Substitutions in a minibinder against methylated-DNA--protein-cysteine methyltransferase

The binder covered a patch of helix and adjoining loop on methylated-DNA--protein-cysteine methyltransferase, a DNA repair protein. This surface combined nonpolar side chains with a few polar groups and the positive charges of lysine and arginine. All structures and binding outcomes described here came from computation, not measurement.

The target sequence was: MNTYTHYQSPLGRMTLQACEQGLLGAWFETETTMPKYLGEKSENNPVLINTIKQLDEYFAGKRTSFTLPLAAKGTVFQQSVWQALCEIPYGETWSYQQIADAIGNPKAVRAVGLANGKNPISIIVPCHRVIGKSGKLTGYAGGLSRKASLLELEKMKSLVK

The starting binder, 92 residues long, was: SKEDFEVFMKLAGMSEDDIKKYLKSKSNDEKWNIVNALVDLMLELQGGEIKNEEYSKLIDKLEEAVYGKNVEKQAKYMKAFVDFIKEYIKSQ

This is the structural model for those sequences.
Amino acid sequence: MNTYTHYQSPLGRMTLQACEQGLLGAWFETETTMPKYLGEKSENNPVLINTIKQLDEYFAGKRTSFTLPLAAKGTVFQQSVWQALCEIPYGETWSYQQIADAIGNPKAVRAVGLANGKNPISIIVPCHRVIGKSGKLTGYAGGLSRKASLLELEKMKSLVK
Amino acid sequence: SKEDFEVFMKLAGMSEDDIKKYLKSKSNDEKWNIVNALVDLMLELQGGEIKNEEYSKLIDKLEEAVYGKNVEKQAKYMKAFVDFIKEYIKSQ
Repeated sequence: MNTYTHYQSPLGRMTLQACEQGLLGAWFETETTMPKYLGEKSENNPVLINTIKQLDEYFAGKRTSFTLPLAAKGTVFQQSVWQALCEIPYGETWSYQQIADAIGNPKAVRAVGLANGKNPISIIVPCHRVIGKSGKLTGYAGGLSRKASLLELEKMKSLVK
Repeated sequence: SKEDFEVFMKLAGMSEDDIKKYLKSKSNDEKWNIVNALVDLMLELQGGEIKNEEYSKLIDKLEEAVYGKNVEKQAKYMKAFVDFIKEYIKSQ
């Protein structure tokens, strides 16, 4: 049974969705990857409660990594890309080429960019940490303004630590 | 680009069986370069974004087939993707 709730982040309202295996999605309002049918709204789902707690800690600058069960749906290729995104350290950025290299398919750069944009779990699977080789902000489901804000937050907090 | 269109035109003349034979002669890197060319062509034709859900799903399936090294599915989904590009061009 899929359940969902809303979370008011400093960067806009988010929808969080979970199943019994874990977190299915985390979307800002404008994201096109959010499914039409979310399931039942729940204030009692422990995965969703923990997700909100960890997001609060992240935005407060007190958390640099997430310890949440993830159950994102996607192709095996997409899952490999999203797993590689999770290897990008807080406060750092990788290029699309670095992700392609990390998954053992160095020529798959275009496909990596597409998979990055289809990430269903914003922030927690850190697709905002991937940038184009010129340093430009490209391809982010939550919008380029939010990508810049997330990177700035992480940059400021990593310098303190 | 001109190179991306030439990749498309070569495949557009092939049956699914011909594409299968063609892909069997290609390295994994060459297969990804073919995928790159076809995706780049569709992005160019659609003004920089893939707006058609059918194309997006075909890209997903083709990527999965190349990643999983399943030449049967590679030929199937590559043929389908090339056919969608042909239909798109005709409709313009």

In the starting model, the binder's third helix lay along the target stretch from N105 to A111. Its fourth helix faced target residues from T75 to S80 and also reached N105, A111 and K118. Each trial made one substitution in the working design, meaning the best binder so far.

The first trial was L43K, in the binder's third helix, where the leucine only grazed target R110. The result was predicted to be a far poorer binder than the working design, and it was set aside. The variant could not be placed on the target with confidence, so there were no new contacts to read. A lysine so near an arginine may have introduced charge repulsion.

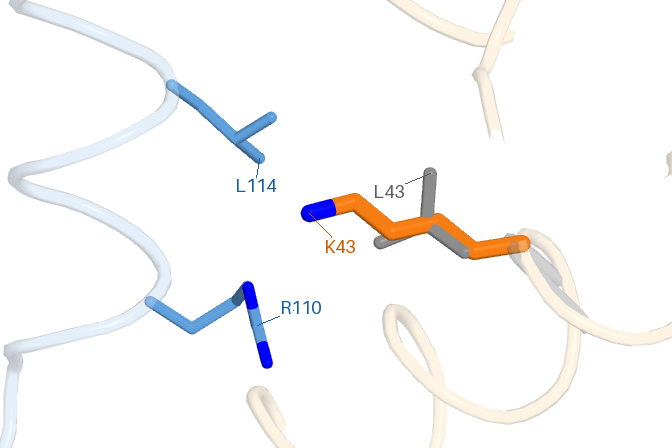
L43K near target R110 and L114, with the variant overlaid on the earlier design's pose, the old side chain in gray, the new one in orange and target residues in blue. The close-ups each come from a single predicted structure, whose polar contacts are dashed; the description keeps to bonds found in a majority of the models.

Next came E64K in the fourth helix, replacing a glutamate that rested against target T75. This variant was expected to bind much less avidly than the working design, and E64 stayed. No reliable binding arrangement emerged. T75 lay just ahead of a target helix, and since the exposed backbone amides at the start of a helix generally favor negative charge, the reversal was plausibly a poor match.

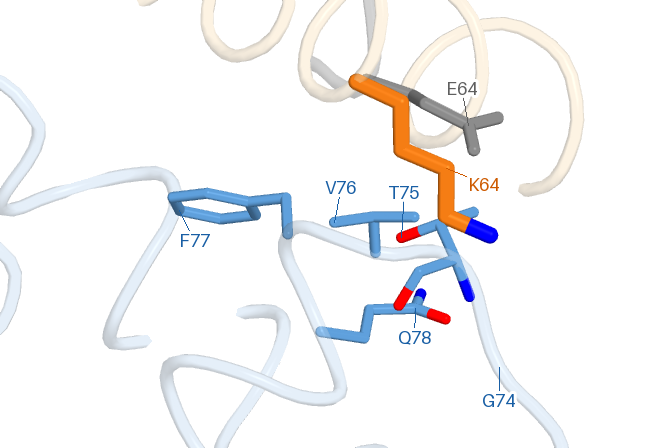
E64K, overlaid on the earlier design's pose, with target G74, T75, V76, F77 and Q78.

N36S shortened a third-helix residue that hydrogen-bonded to the backbone of target K107 and lay against R110. Were the binder to take on this substitution, the predicted result would be a large loss of binding, so the asparagine was retained. The modelled complex was too uncertain to interpret. Serine can also form hydrogen bonds, but it probably lacked the reach to meet the target backbone.

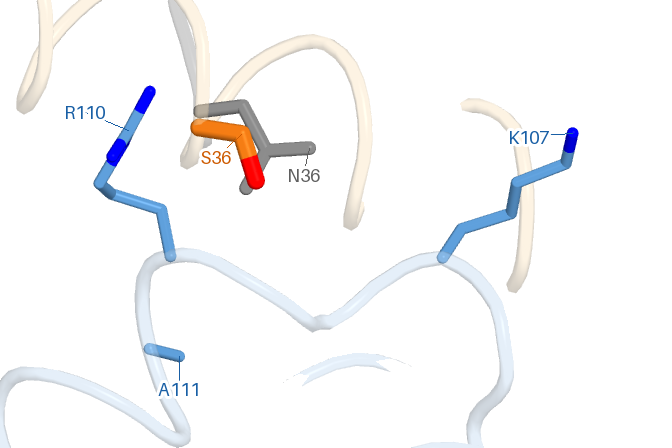
N36S with target K107, R110 and A111.

V39I added a methyl group to a third-helix valine that touched target R110. The prediction classed it as affinity-neutral, and the working design was unchanged. The isoleucine contacted both R110 and L114, and binder I50 also came against target L114. The extra nonpolar contact apparently offered little net benefit.

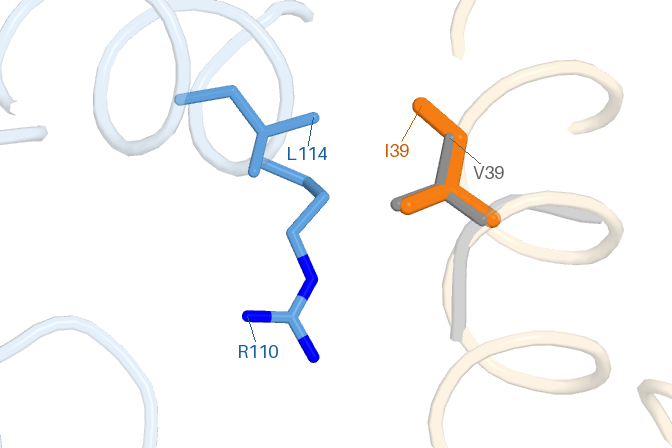
V39I with target R110 and L114.

N33E put an acid into the third helix, where the asparagine had made only glancing contact with target K107. In this binder, the substitution was predicted to boost binding, and it was carried forward. E33 formed a salt bridge with K107, while elsewhere binder I50 gained contact with target L114 and binder Y67 lost contact with target S80. The salt bridge seemed the likeliest source of the gain, since glutamate supplied both extra length and a charge complementary to the lysine.

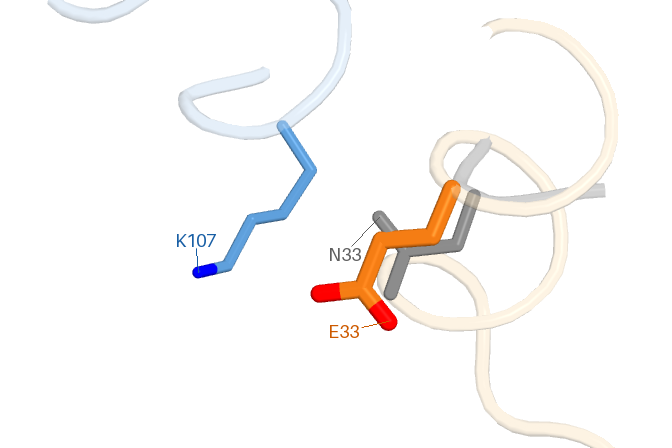
N33E with target K107.

L43K was then tried in the design carrying E33, where the leucine now sat against target R110. It was computed to lower affinity sharply, and it was not kept. Once more the binder had no dependable placement. The same result in both backgrounds suggested that trading a nonpolar side chain for a positive one was costly next to this arginine.

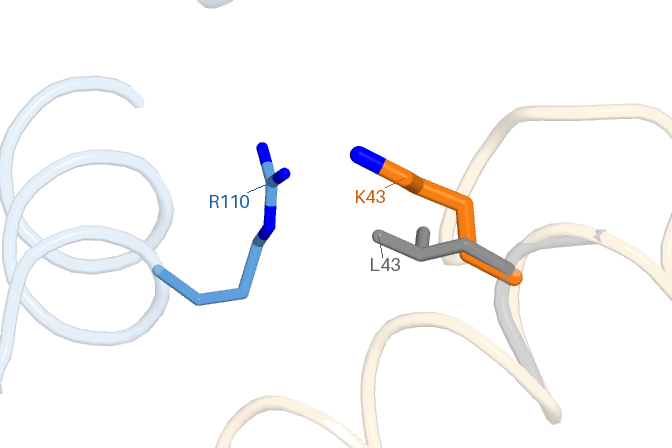
L43K, overlaid on the earlier design's pose, with target R110.

Y55A removed an aromatic ring from the fourth helix, at a position with no persistent target contact. It was predicted to give a better binder, and A55 joined E33 in the working design. The alanine made no lasting contact either, and binder I50 lost its contact with target L114, so the contacts did not explain the gain. Alanine's strong preference for helices might have helped, but that remained a guess.

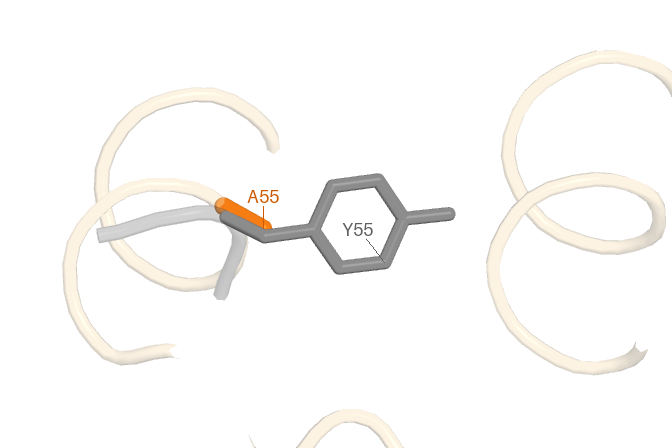
Y55A, with no target residue near enough to be drawn.

W32Y exchanged one aromatic residue for another in the third helix. The tryptophan had nestled among target F77, N105, K107, A108 and A111, with a hydrogen bond to N105. The variant was expected to bind far less avidly than the working design and was dropped. It yielded no convincing complex. Tyrosine probably could not fill the space of the larger indole, and its hydroxyl would offer a hydrogen bond from a different position.

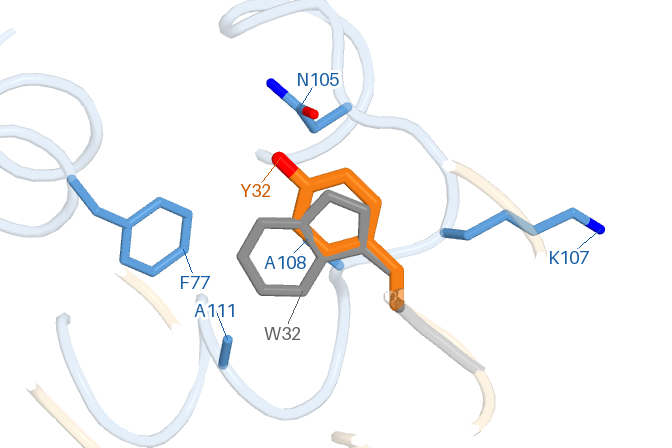
W32Y, overlaid on the earlier design's pose, with target F77, N105, K107, A108 and A111.

D29E lengthened a third-helix acid that leaned on target K107. Were the binder to adopt it, a loss of binding would be expected, so D29 remained. The glutamate still touched K107, and binder I59 gained contact with target L114. Nothing in those contacts accounted for the decline, although a more flexible side chain may have cost more to hold in place.

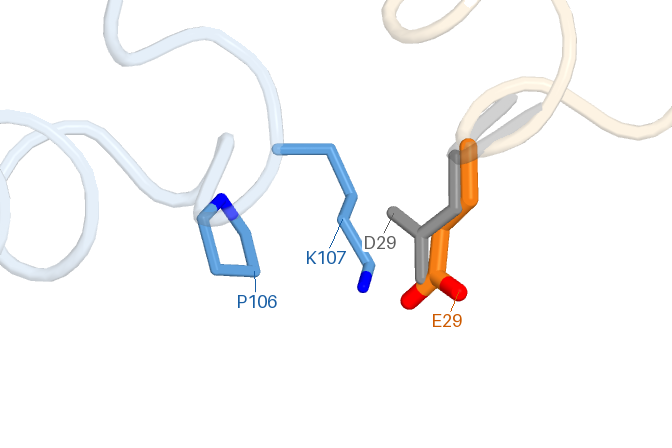
D29E with target P106 and K107.

E63I replaced a fourth-helix glutamate lying against target F77 and A111. The mutant was classed as affinity-enhancing in the prediction and became the working design, alongside E33 and A55. Isoleucine touched the same residues, and a hydrocarbon side chain presumably suited a phenyl ring and a methyl group better than a carboxylate, which is costly to strip of water.

The rest of the interface adjusted too. Binder N36 gained a hydrogen bond to the backbone of target R110, and binder E64 gained one to target T75 along with contact with V76. Binder L43 lost touch with R110, and binder D60 lost its hydrogen bond to target Q78. Some of the benefit may therefore have come from a change in how the helices sat.

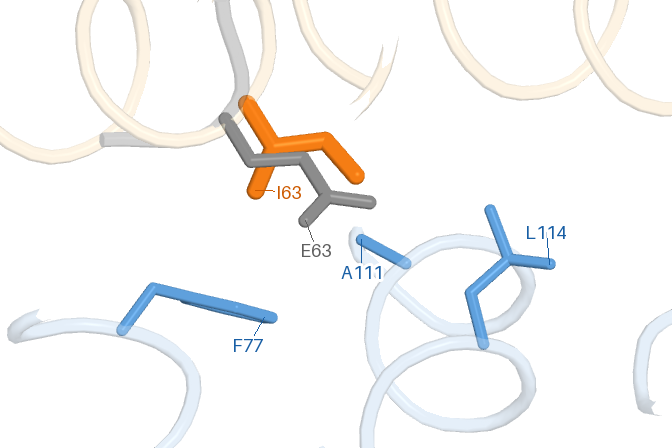
E63I with target F77, A111 and L114.

V39I was revisited in this background, where the valine already touched target R110 and L114. Here it was predicted to leave binding essentially unaltered, and the valine stayed. Isoleucine kept both contacts and added target A111, while binder I59 met target L114. As before, a longer set of contacts did not amount to a better design.

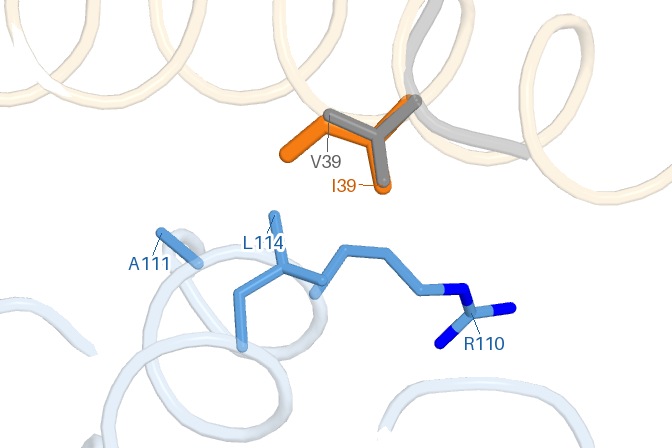
V39I with target R110, A111 and L114.

V39Y placed a much larger side chain at the same site against target R110 and L114. In silico, it was expected to lower affinity, and it was not carried forward. The tyrosine retained both neighbors and binder I59 reached L114, but binder N36 lost its hydrogen bond to the R110 backbone and binder E64 no longer packed against target T75. The site seemed to have room for an extra methyl group, whereas a whole ring may have nudged the binder out of position.

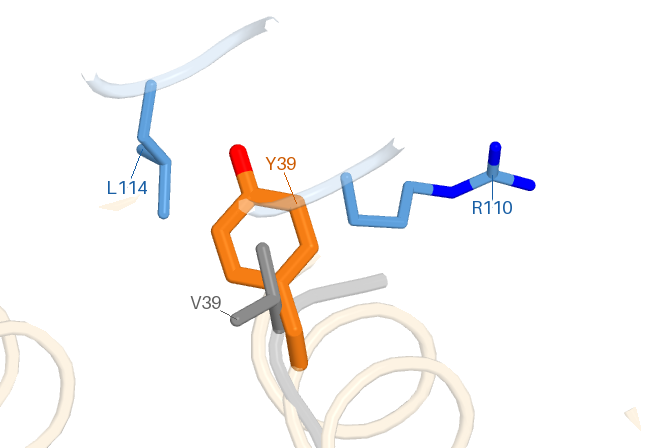
V39Y with target R110 and L114.

K20L changed a lysine in the binder's second helix that had no sustained contact with the target. The resulting binder was predicted to be on par with the working design, which kept its lysine. Leucine did not engage the target either, so the position was probably too far removed from the interface for this swap to matter.

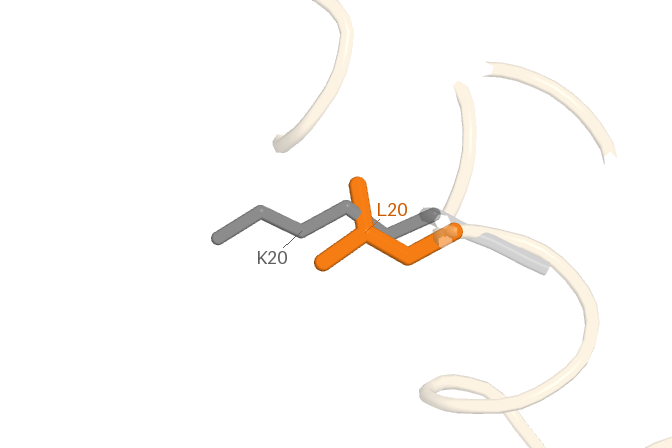
K20L, with no target residue close enough to be shown.

Y67K replaced a fourth-helix tyrosine resting on target V76 and F77. The variant was predicted to bind less avidly than the working design, and the tyrosine was retained. Lysine reached the same residues, but binder W32 lost contact with target A111. A flexible, charged chain was presumably a poorer cover for this nonpolar patch than a broad aromatic ring.

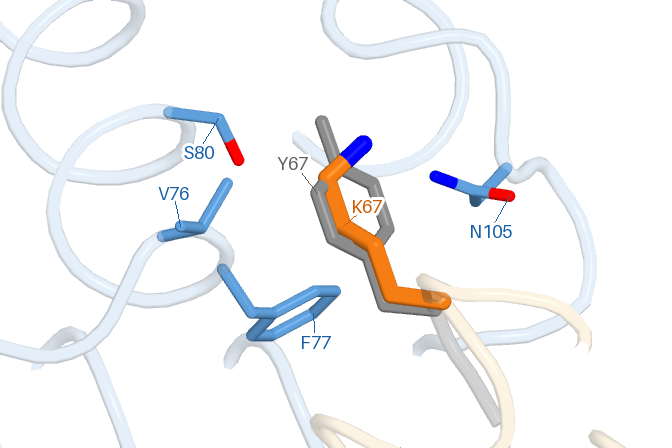
Y67K with target V76, F77, S80 and N105.

W32L put an aliphatic side chain in place of the tryptophan, which in the working design contacted target F77, K107, A108 and A111 and hydrogen-bonded to N105. Were the binder to take it on, the modelled result would be a severe loss of binding, so W32 stayed. No trustworthy placement was found. Leucine is hydrophobic but smaller, and its side chain cannot hydrogen-bond. Taken with W32Y, this suggested that the site depended on the indole's particular size, shape and donor position.

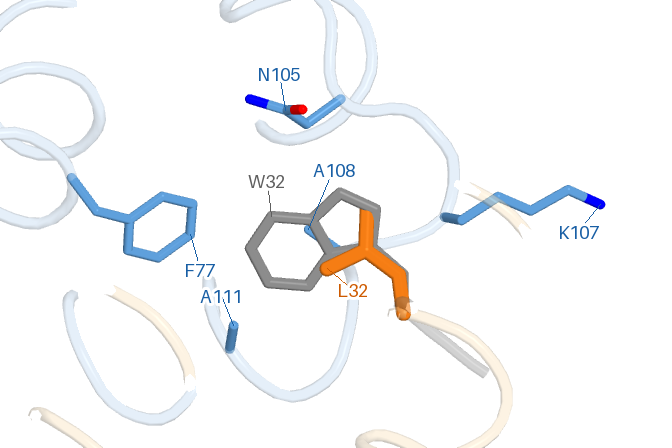
W32L with target F77, N105, K107, A108 and A111.

The best design of the series carried N33E/Y55A/E63I. It was predicted to bind far better than the starting binder, and its interface was modelled with confidence.

Its sequence was: SKEDFEVFMKLAGMSEDDIKKYLKSKSNDEKWEIVNALVDLMLELQGGEIKNEEASKLIDKLIEAVYGKNVEKQAKYMKAFVDFIKEYIKSQ

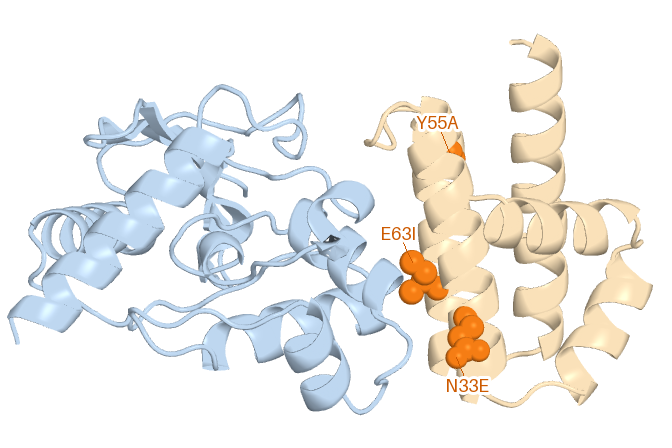
The whole final complex, with the target in pale blue, the binder in pale orange and the side chains changed by N33E/Y55A/E63I as orange spheres.

Overall, the predictions favored nonpolar side chains over the target's V76, F77 and A111, and acids facing its positive charges. On the binder, the nonpolar set was tryptophan at 32, which also hydrogen-bonded to target N105, isoleucine at 63 and tyrosine at 67. Around them, the predictions favored glutamate at 33 and aspartate at 29 beside target K107, asparagine at 36 to reach the target backbone, and glutamate at 64, which in the final model hydrogen-bonded to target T75 and the backbone of V76 and F77. Binder D40 paired with target R110, and binder S56 and D60 engaged target K118, though none of these was varied. Valine or isoleucine served about equally at 39, and alanine was preferred to tyrosine at 55 for reasons that stayed unclear.

The changes to avoid, according to the predictions, were lysine at binder positions 43, 64 or 67, a smaller side chain at 32 or 36, a bulky ring at 39, and the longer acid at 29.